Researcher: The target is a toxin, or possibly one domain of it, from an unclassified Bacteroidota bacterium: MKLSDHAKFKLEIYNISELKIINTCRMSAAEYFDKLEGSHIKIIEIQKKLFAVVYNKESQLIITVYKTDLKTIKNRQKIKDGFNI

The starting design is a 92-residue minibinder: QSLADRARDLADEADRLLAAGGLSLQQKADLSKRDLPVMQAKHGQMPDSLSRRSIERLKAMADPNSEATKRVSSRTFASDIRARAELVIANQ

Here is the predicted structure of the unmutated complex.
Amino acid sequence: MKLSDHAKFKLEIYNISELKIINTCRMSAAEYFDKLEGSHIKIIEIQKKLFAVVYNKESQLIITVYKTDLKTIKNRQKIKDGFNI
Amino acid sequence: QSLADRARDLADEADRLLAAGGLSLQQKADLSKRDLPVMQAKHGQMPDSLSRRSIERLKAMADPNSEATKRVSSRTFASDIRARAELVIANQ
């Protein structure tokens, strides 16, 4: 996987290495599809914090990264924004 | 009102709008205009790459018709404003 410039910027804000994100994504089985954005999302854990990694599956480009939590994930699965496996 | 409080309030407002169904282009631009002076005031109190890139992006997103504003989803926009708020809080 490669990172976009924006994803690299977000990792710098979060103080997370690019290698750490890439390796953790490779090991993650927690994948979702966001129907509103048309993007694939992997949920990963780093130092007991959850992150959503937004990526393009075909190009393997990481578009952005953001913090999340289990409550937010469960709520997104219930509403019409299409957050599915 | 402190810069940290202003940053947190903007992030909270973006999250409320996201929960209500998403942000319009004008809402994204209006929040970006309000976030810009917060990041400008923090310039020099955090790594230059972070503050300069944040300011450049916010200037572009202050225009609801710019490609930067059109390309960002509501969830990505809200997460970015929250990340900038965390940066402000960490550097107060």

What is the site like?

Modeller: The target presents helical residues His6, Phe9, Lys10, Glu12, Ile13, Tyr14 and Arg76, strand residues Thr64, Tyr66 and Lys67, and Glu37 in a loop. The binder meets them mainly with helices 3 and 5. All structures and outcomes here are model predictions, untested by experiment.

Researcher: The first round is S54N+R75Q. What changes?

Modeller: Binder Ser54, in helix 3, grazes target Phe9. Binder Arg75, in helix 5, lies against target Tyr66 and Arg76, despite the like charge. Predicted affinity falls sharply. No reliable pose emerges, and either replacement could be responsible.

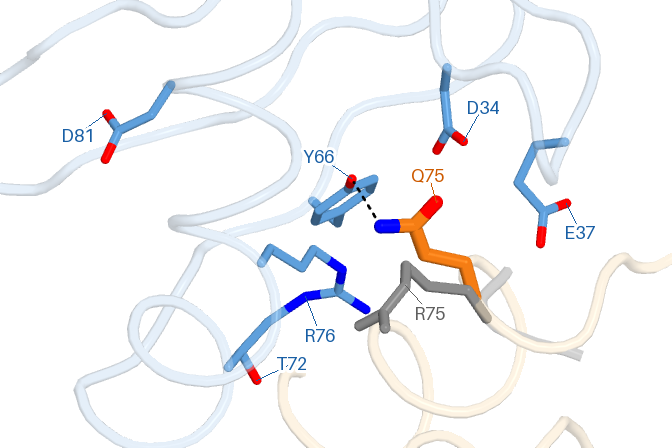
R75Q, with the old side chain gray, the new one orange and target residues, including Tyr66 and Arg76, blue. Throughout, dashed lines are the polar contacts of just the one model drawn; the text goes by what most predictions agree on, which may be fewer bonds.

Researcher: What about G44A+S49D?

Modeller: Gly44, in helix 2, has no lasting target contact, while Ser49, in helix 3, hydrogen-bonds to target Glu12. Predicted affinity rises, and this becomes the parent sequence. Asp49 sits near the like-charged Glu12, but binder Arg53 gains a salt bridge to that glutamate. Binder Leu50 also reaches target Ile13, and binder Ala83 reaches target Lys10. Ala44 makes no steady contact but may stabilize its helix; neither replacement can be credited alone.

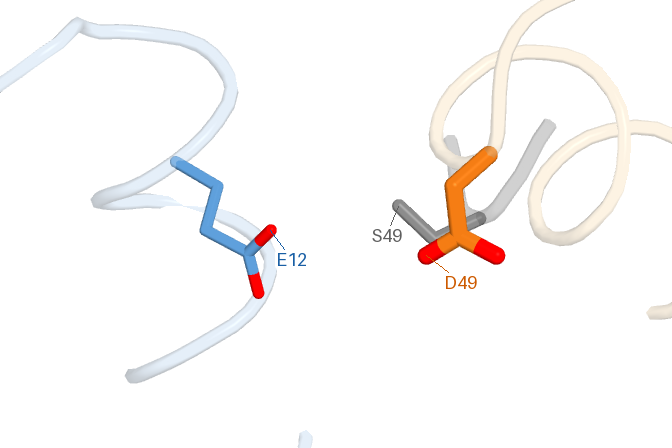
S49D beside target Glu12.

Researcher: And S54I+R75Y?

Modeller: Ser54 still skims Phe9, and in this parent Arg75 also forms a salt bridge with target Asp81. The variant is far less likely to bind, by the model. Its placement is uncertain; losing that charge pair may contribute.

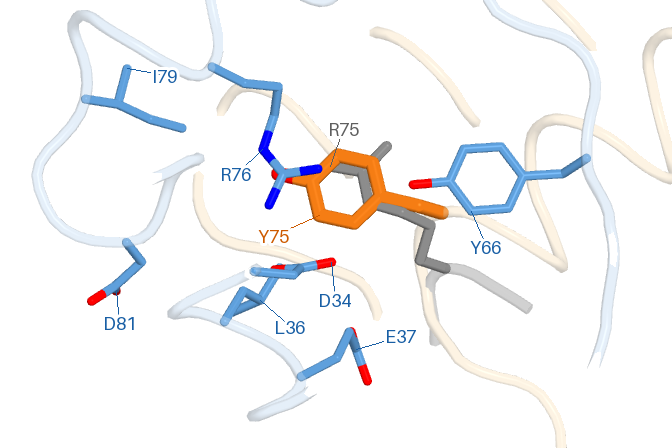
R75Y with target Tyr66, Arg76 and Asp81.

Researcher: How does S73W+D80E fare?

Modeller: Ser73, in a binder loop, hydrogen-bonds to target Glu37. Asp80, in helix 5, hydrogen-bonds to target His6 and pairs with Lys10. The combination is computed to be strongly unfavorable. The model finds no dependable pose, perhaps because these polar contacts need short side chains.

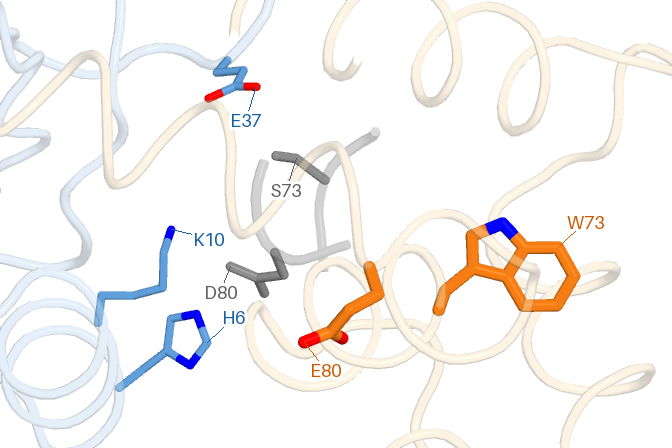
S73W+D80E laid onto the parent's pose, with target His6, Lys10 and Glu37.

Researcher: What does L50Y+S73N do?

Modeller: Leu50, in helix 3, rests on target Phe9, Glu12 and Ile13, and Ser73 holds Glu37. Predicted affinity is much lower. The binder has no clear placement, and both side chains grow, so either might crowd the site.

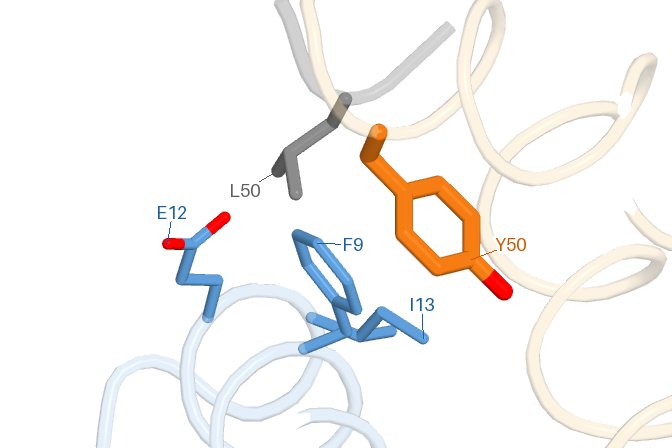
L50Y with target Phe9, Glu12 and Ile13.

Researcher: What about M61Y?

Modeller: Met61, in helix 3, makes no consistent contact with the target. The modelled interaction gets weaker. Tyrosine makes none either, so the contacts leave this unexplained.

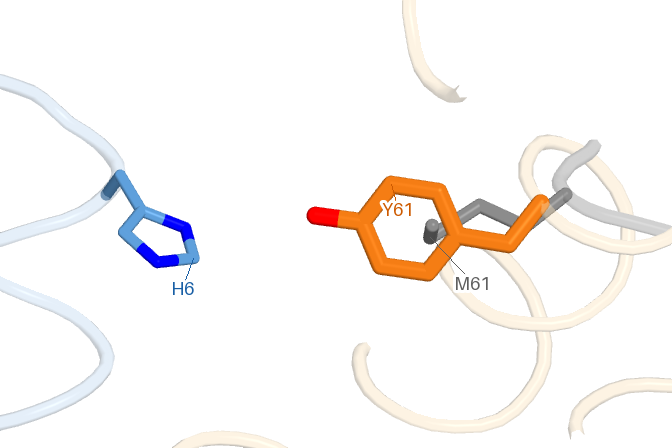
M61Y with target His6.

Researcher: And D80Y?

Modeller: This replaces the aspartate linking target His6 and Lys10. Predicted affinity falls. The binder adopts another pose, with Tyr80 against target Phe9 and Glu12 and hydrogen-bonded to the latter. These contacts apparently cannot make up for the original polar anchor.

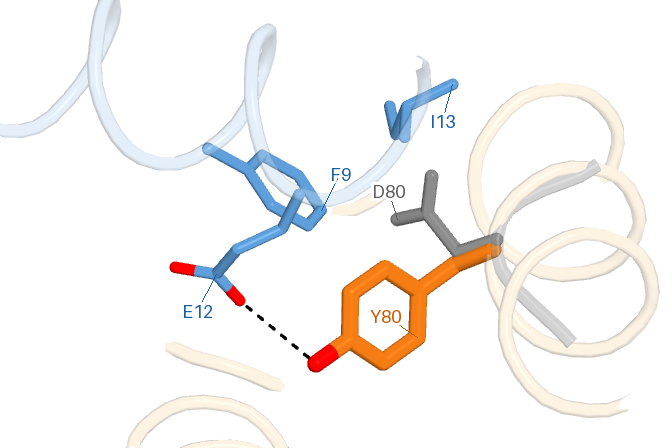
D80Y with target Phe9, Glu12 and Ile13, the old binder laid onto the variant's pose.

Researcher: What happens with R75L?

Modeller: Arg75 touches target Tyr66 and Arg76 and pairs with Asp81. Predicted affinity drops steeply. No trustworthy pose remains, and here the replacement stands alone. Glutamine, tyrosine and leucine all lack arginine's charge and reach, which probably matter more than repulsion from Arg76.

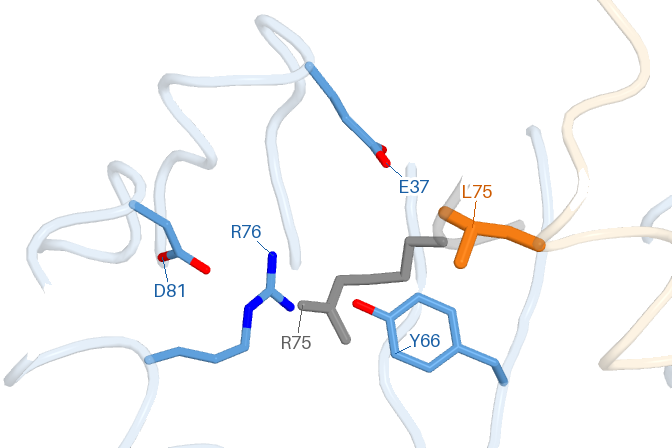
R75L laid onto the parent's pose, with target Tyr66, Arg76 and Asp81.

Researcher: How about R53Q+S54E?

Modeller: Arg53, in helix 3, lies on target Phe9 and pairs with Glu12; Ser54 brushes Phe9. The modelled interaction gets much weaker. The pose is unresolved. Removing a positive charge and adding a negative one near Glu12 could both hurt.

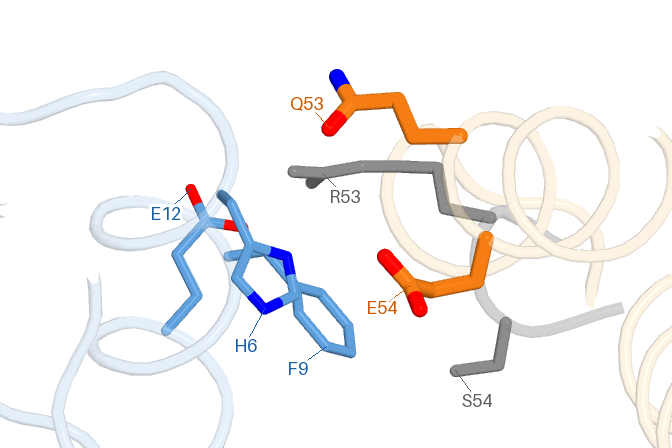
R53Q+S54E with target His6, Phe9 and Glu12.

Researcher: What does A83S do?

Modeller: Ala83, in helix 5, nestles among target Lys10, Ile13 and Tyr14. The replacement is computed to be unfavorable. Serine keeps Ile13 and hydrogen-bonds to Tyr14, but packs less widely. A hydroxyl probably suits this largely nonpolar pocket poorly.

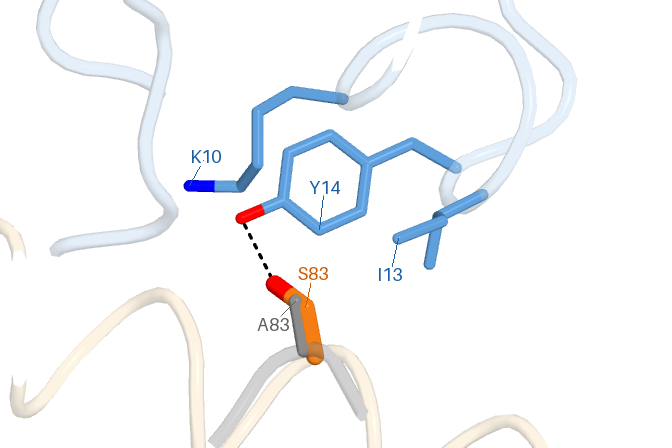
A83S with target Lys10, Ile13 and Tyr14.

Researcher: And its neighbor, with R84F?

Modeller: Arg84, also in helix 5, has no stable target contact. Predicted affinity is higher, so Phe84 joins the parent sequence. Its ring settles against target Phe9 and Ile13, probably burying hydrophobic surface that arginine leaves unused.

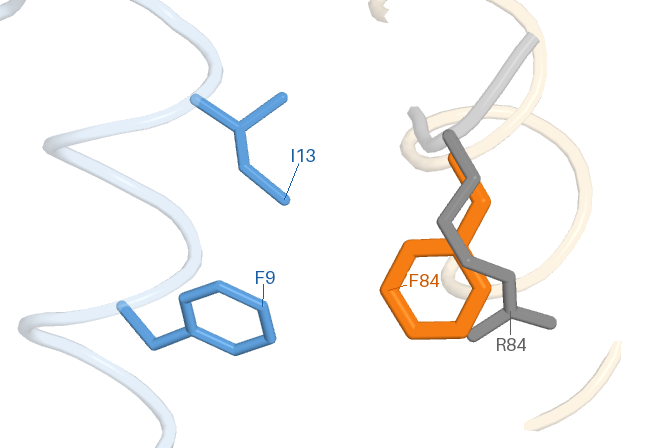
R84F with target Phe9 and Ile13.

Researcher: What about L50Y by itself?

Modeller: Leu50 still covers target Phe9, Glu12 and Ile13. By the model, the variant is much less likely to bind. It has no convincing pose, suggesting that tyrosine is too bulky or polar here. That could also explain the result of L50Y+S73N.

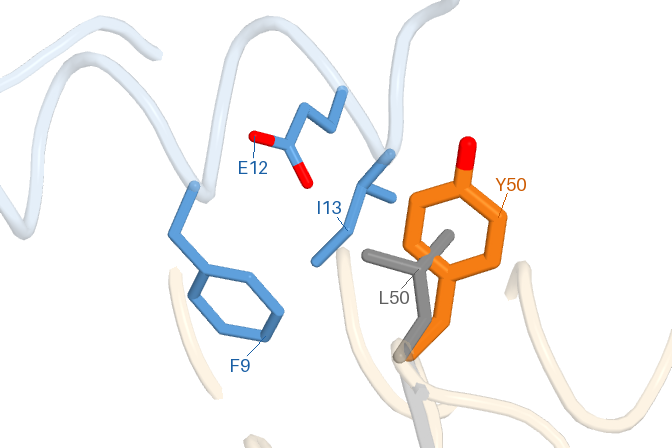
L50Y near target Phe9, Glu12 and Ile13.

Researcher: How does A83F fare?

Modeller: Alanine again starts against target Lys10, Ile13 and Tyr14. Predicted affinity falls a long way. The model cannot place the binder reliably, likely because the ring does not fit. Together with serine, this points to a position that needs to be both small and nonpolar.

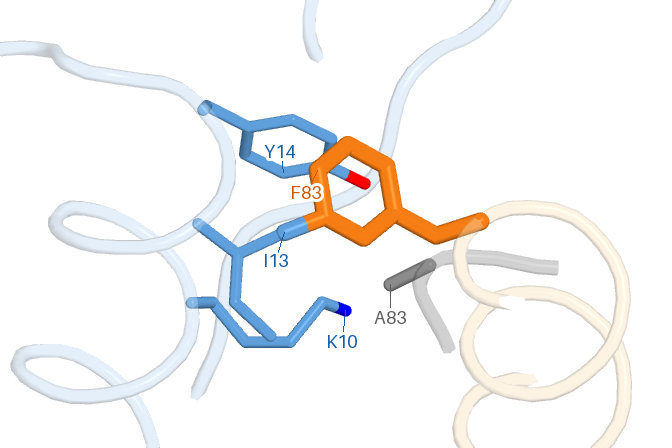
A83F with target Lys10, Ile13 and Tyr14.

Researcher: And R53K+E86W?

Modeller: Arg53 contacts target Phe9 and Glu12. Glu86, in helix 5, lies against target Tyr14 and Lys67 and forms a salt bridge with the lysine. The pair is computed to be highly unfavorable. Lys53 preserves arginine's contacts, whereas Trp86 trades glutamate's for Ile13, and binder Thr76 picks up target Thr64. The lost Lys67 bridge is the likelier cause, though neither replacement is isolated.

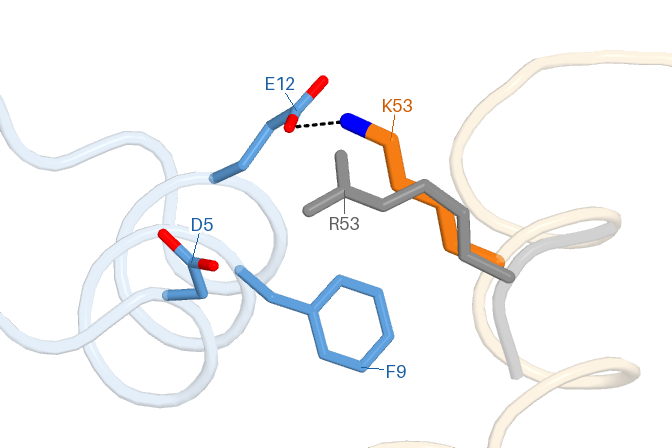
R53K with target Asp5, Phe9 and Glu12.

Researcher: What does M61Y do now that Phe84 is present?

Modeller: Met61 still lacks a steady partner on the target. Predicted affinity is essentially unchanged, and the parent sequence stays. Tyr61 grazes target His6, binder Arg57 hydrogen-bonds to that histidine, and Thr76 meets Thr64. Added contacts need not bring a gain, and the earlier penalty seems to depend on the background.

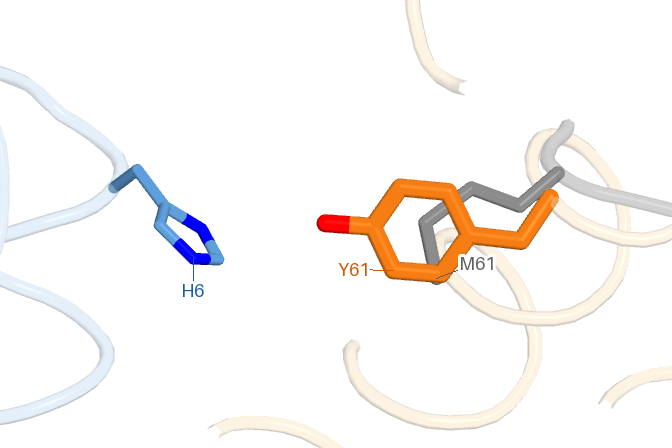
M61Y near target His6.

Researcher: What about R53E?

Modeller: This reverses the charge of the residue lying on target Phe9 and paired with Glu12. Predicted affinity is far lower. Glu53 holds no steady contact, and the binder shifts, with Arg75 now pairing with target Asp34 and Glu37. Repulsion from Glu12 probably displaces helix 3.

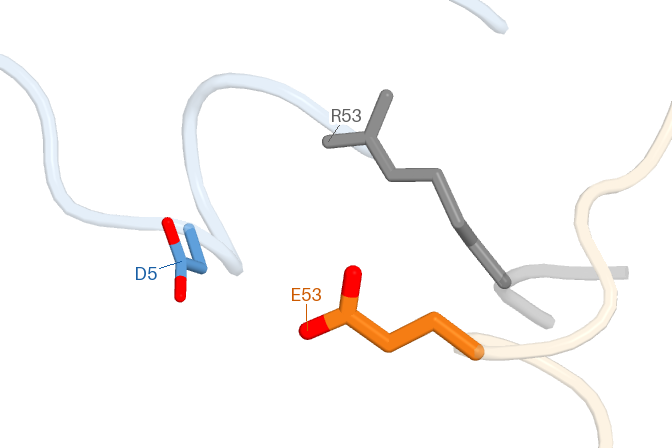
R53E with target Asp5, the old binder laid onto the variant's pose.

Researcher: And L17K+R57L?

Modeller: Leu17, in helix 1, has no lasting target contact, and Arg57, in helix 3, leans on target His6. The modelled interaction gets stronger, and both replacements are kept. Lys17 stays off the interface, while Leu57 only brushes His6 and Phe9. Leucine may suit that aromatic edge, but the contacts explain little and the credit cannot be divided.

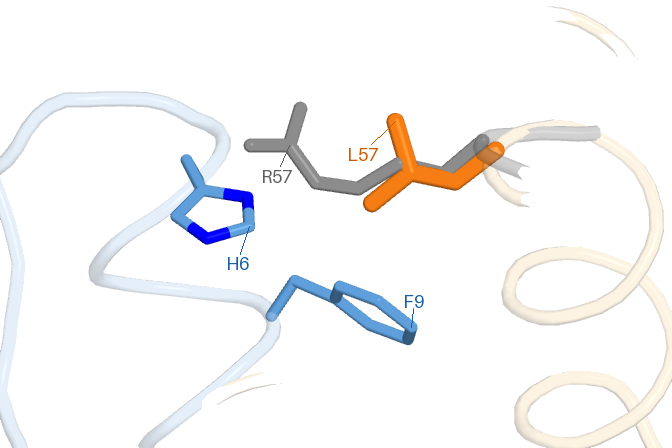
R57L with target His6 and Phe9.

Researcher: Which design comes out best overall?

Modeller: The one carrying L17K+G44A+S49D+R57L+R84F, with a confidently modelled interface and much higher predicted affinity than the start: QSLADRARDLADEADRKLAAGGLSLQQKADLSKRDLPVMQAKHAQMPDDLSRRSIELLKAMADPNSEATKRVSSRTFASDIRAFAELVIANQ

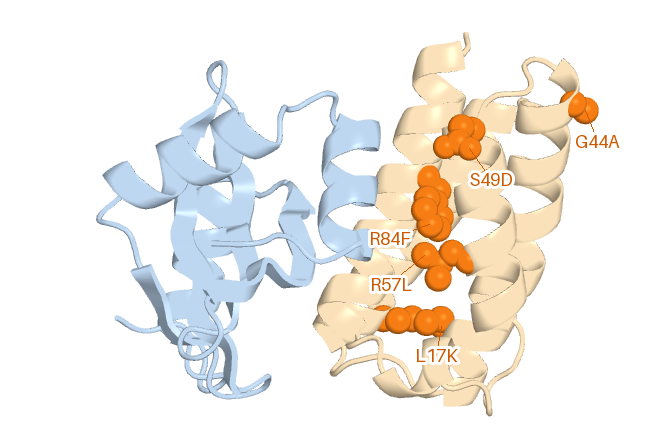
The final complex, with the target pale blue, the binder pale orange and side chains that differ from the start as orange spheres.

Researcher: So what does this target want from a binder?

Modeller: The predictions favor a closely fitted hydrophobic center over target Phe9 and Ile13: binder Leu50 and Phe84, a small Ala83, and Leu87 alongside Ile13. Around it they favor matched charges, with Arg53 facing target Glu12, Asp80 facing Lys10 and His6, and Glu86 facing Lys67. Arg75 belongs against target Tyr66 and Arg76, although its Asp81 bridge is not seen in every model. Binder Ser73 and Ser79 add hydrogen bonds to target Glu37 and Lys10.

They disfavor tyrosine at binder position 50 or 80, a ring or hydroxyl at 83, a negative charge at 53 and a neutral residue at 75. The evidence at 54, 73 and 86 is less certain, because those positions change only in pairs.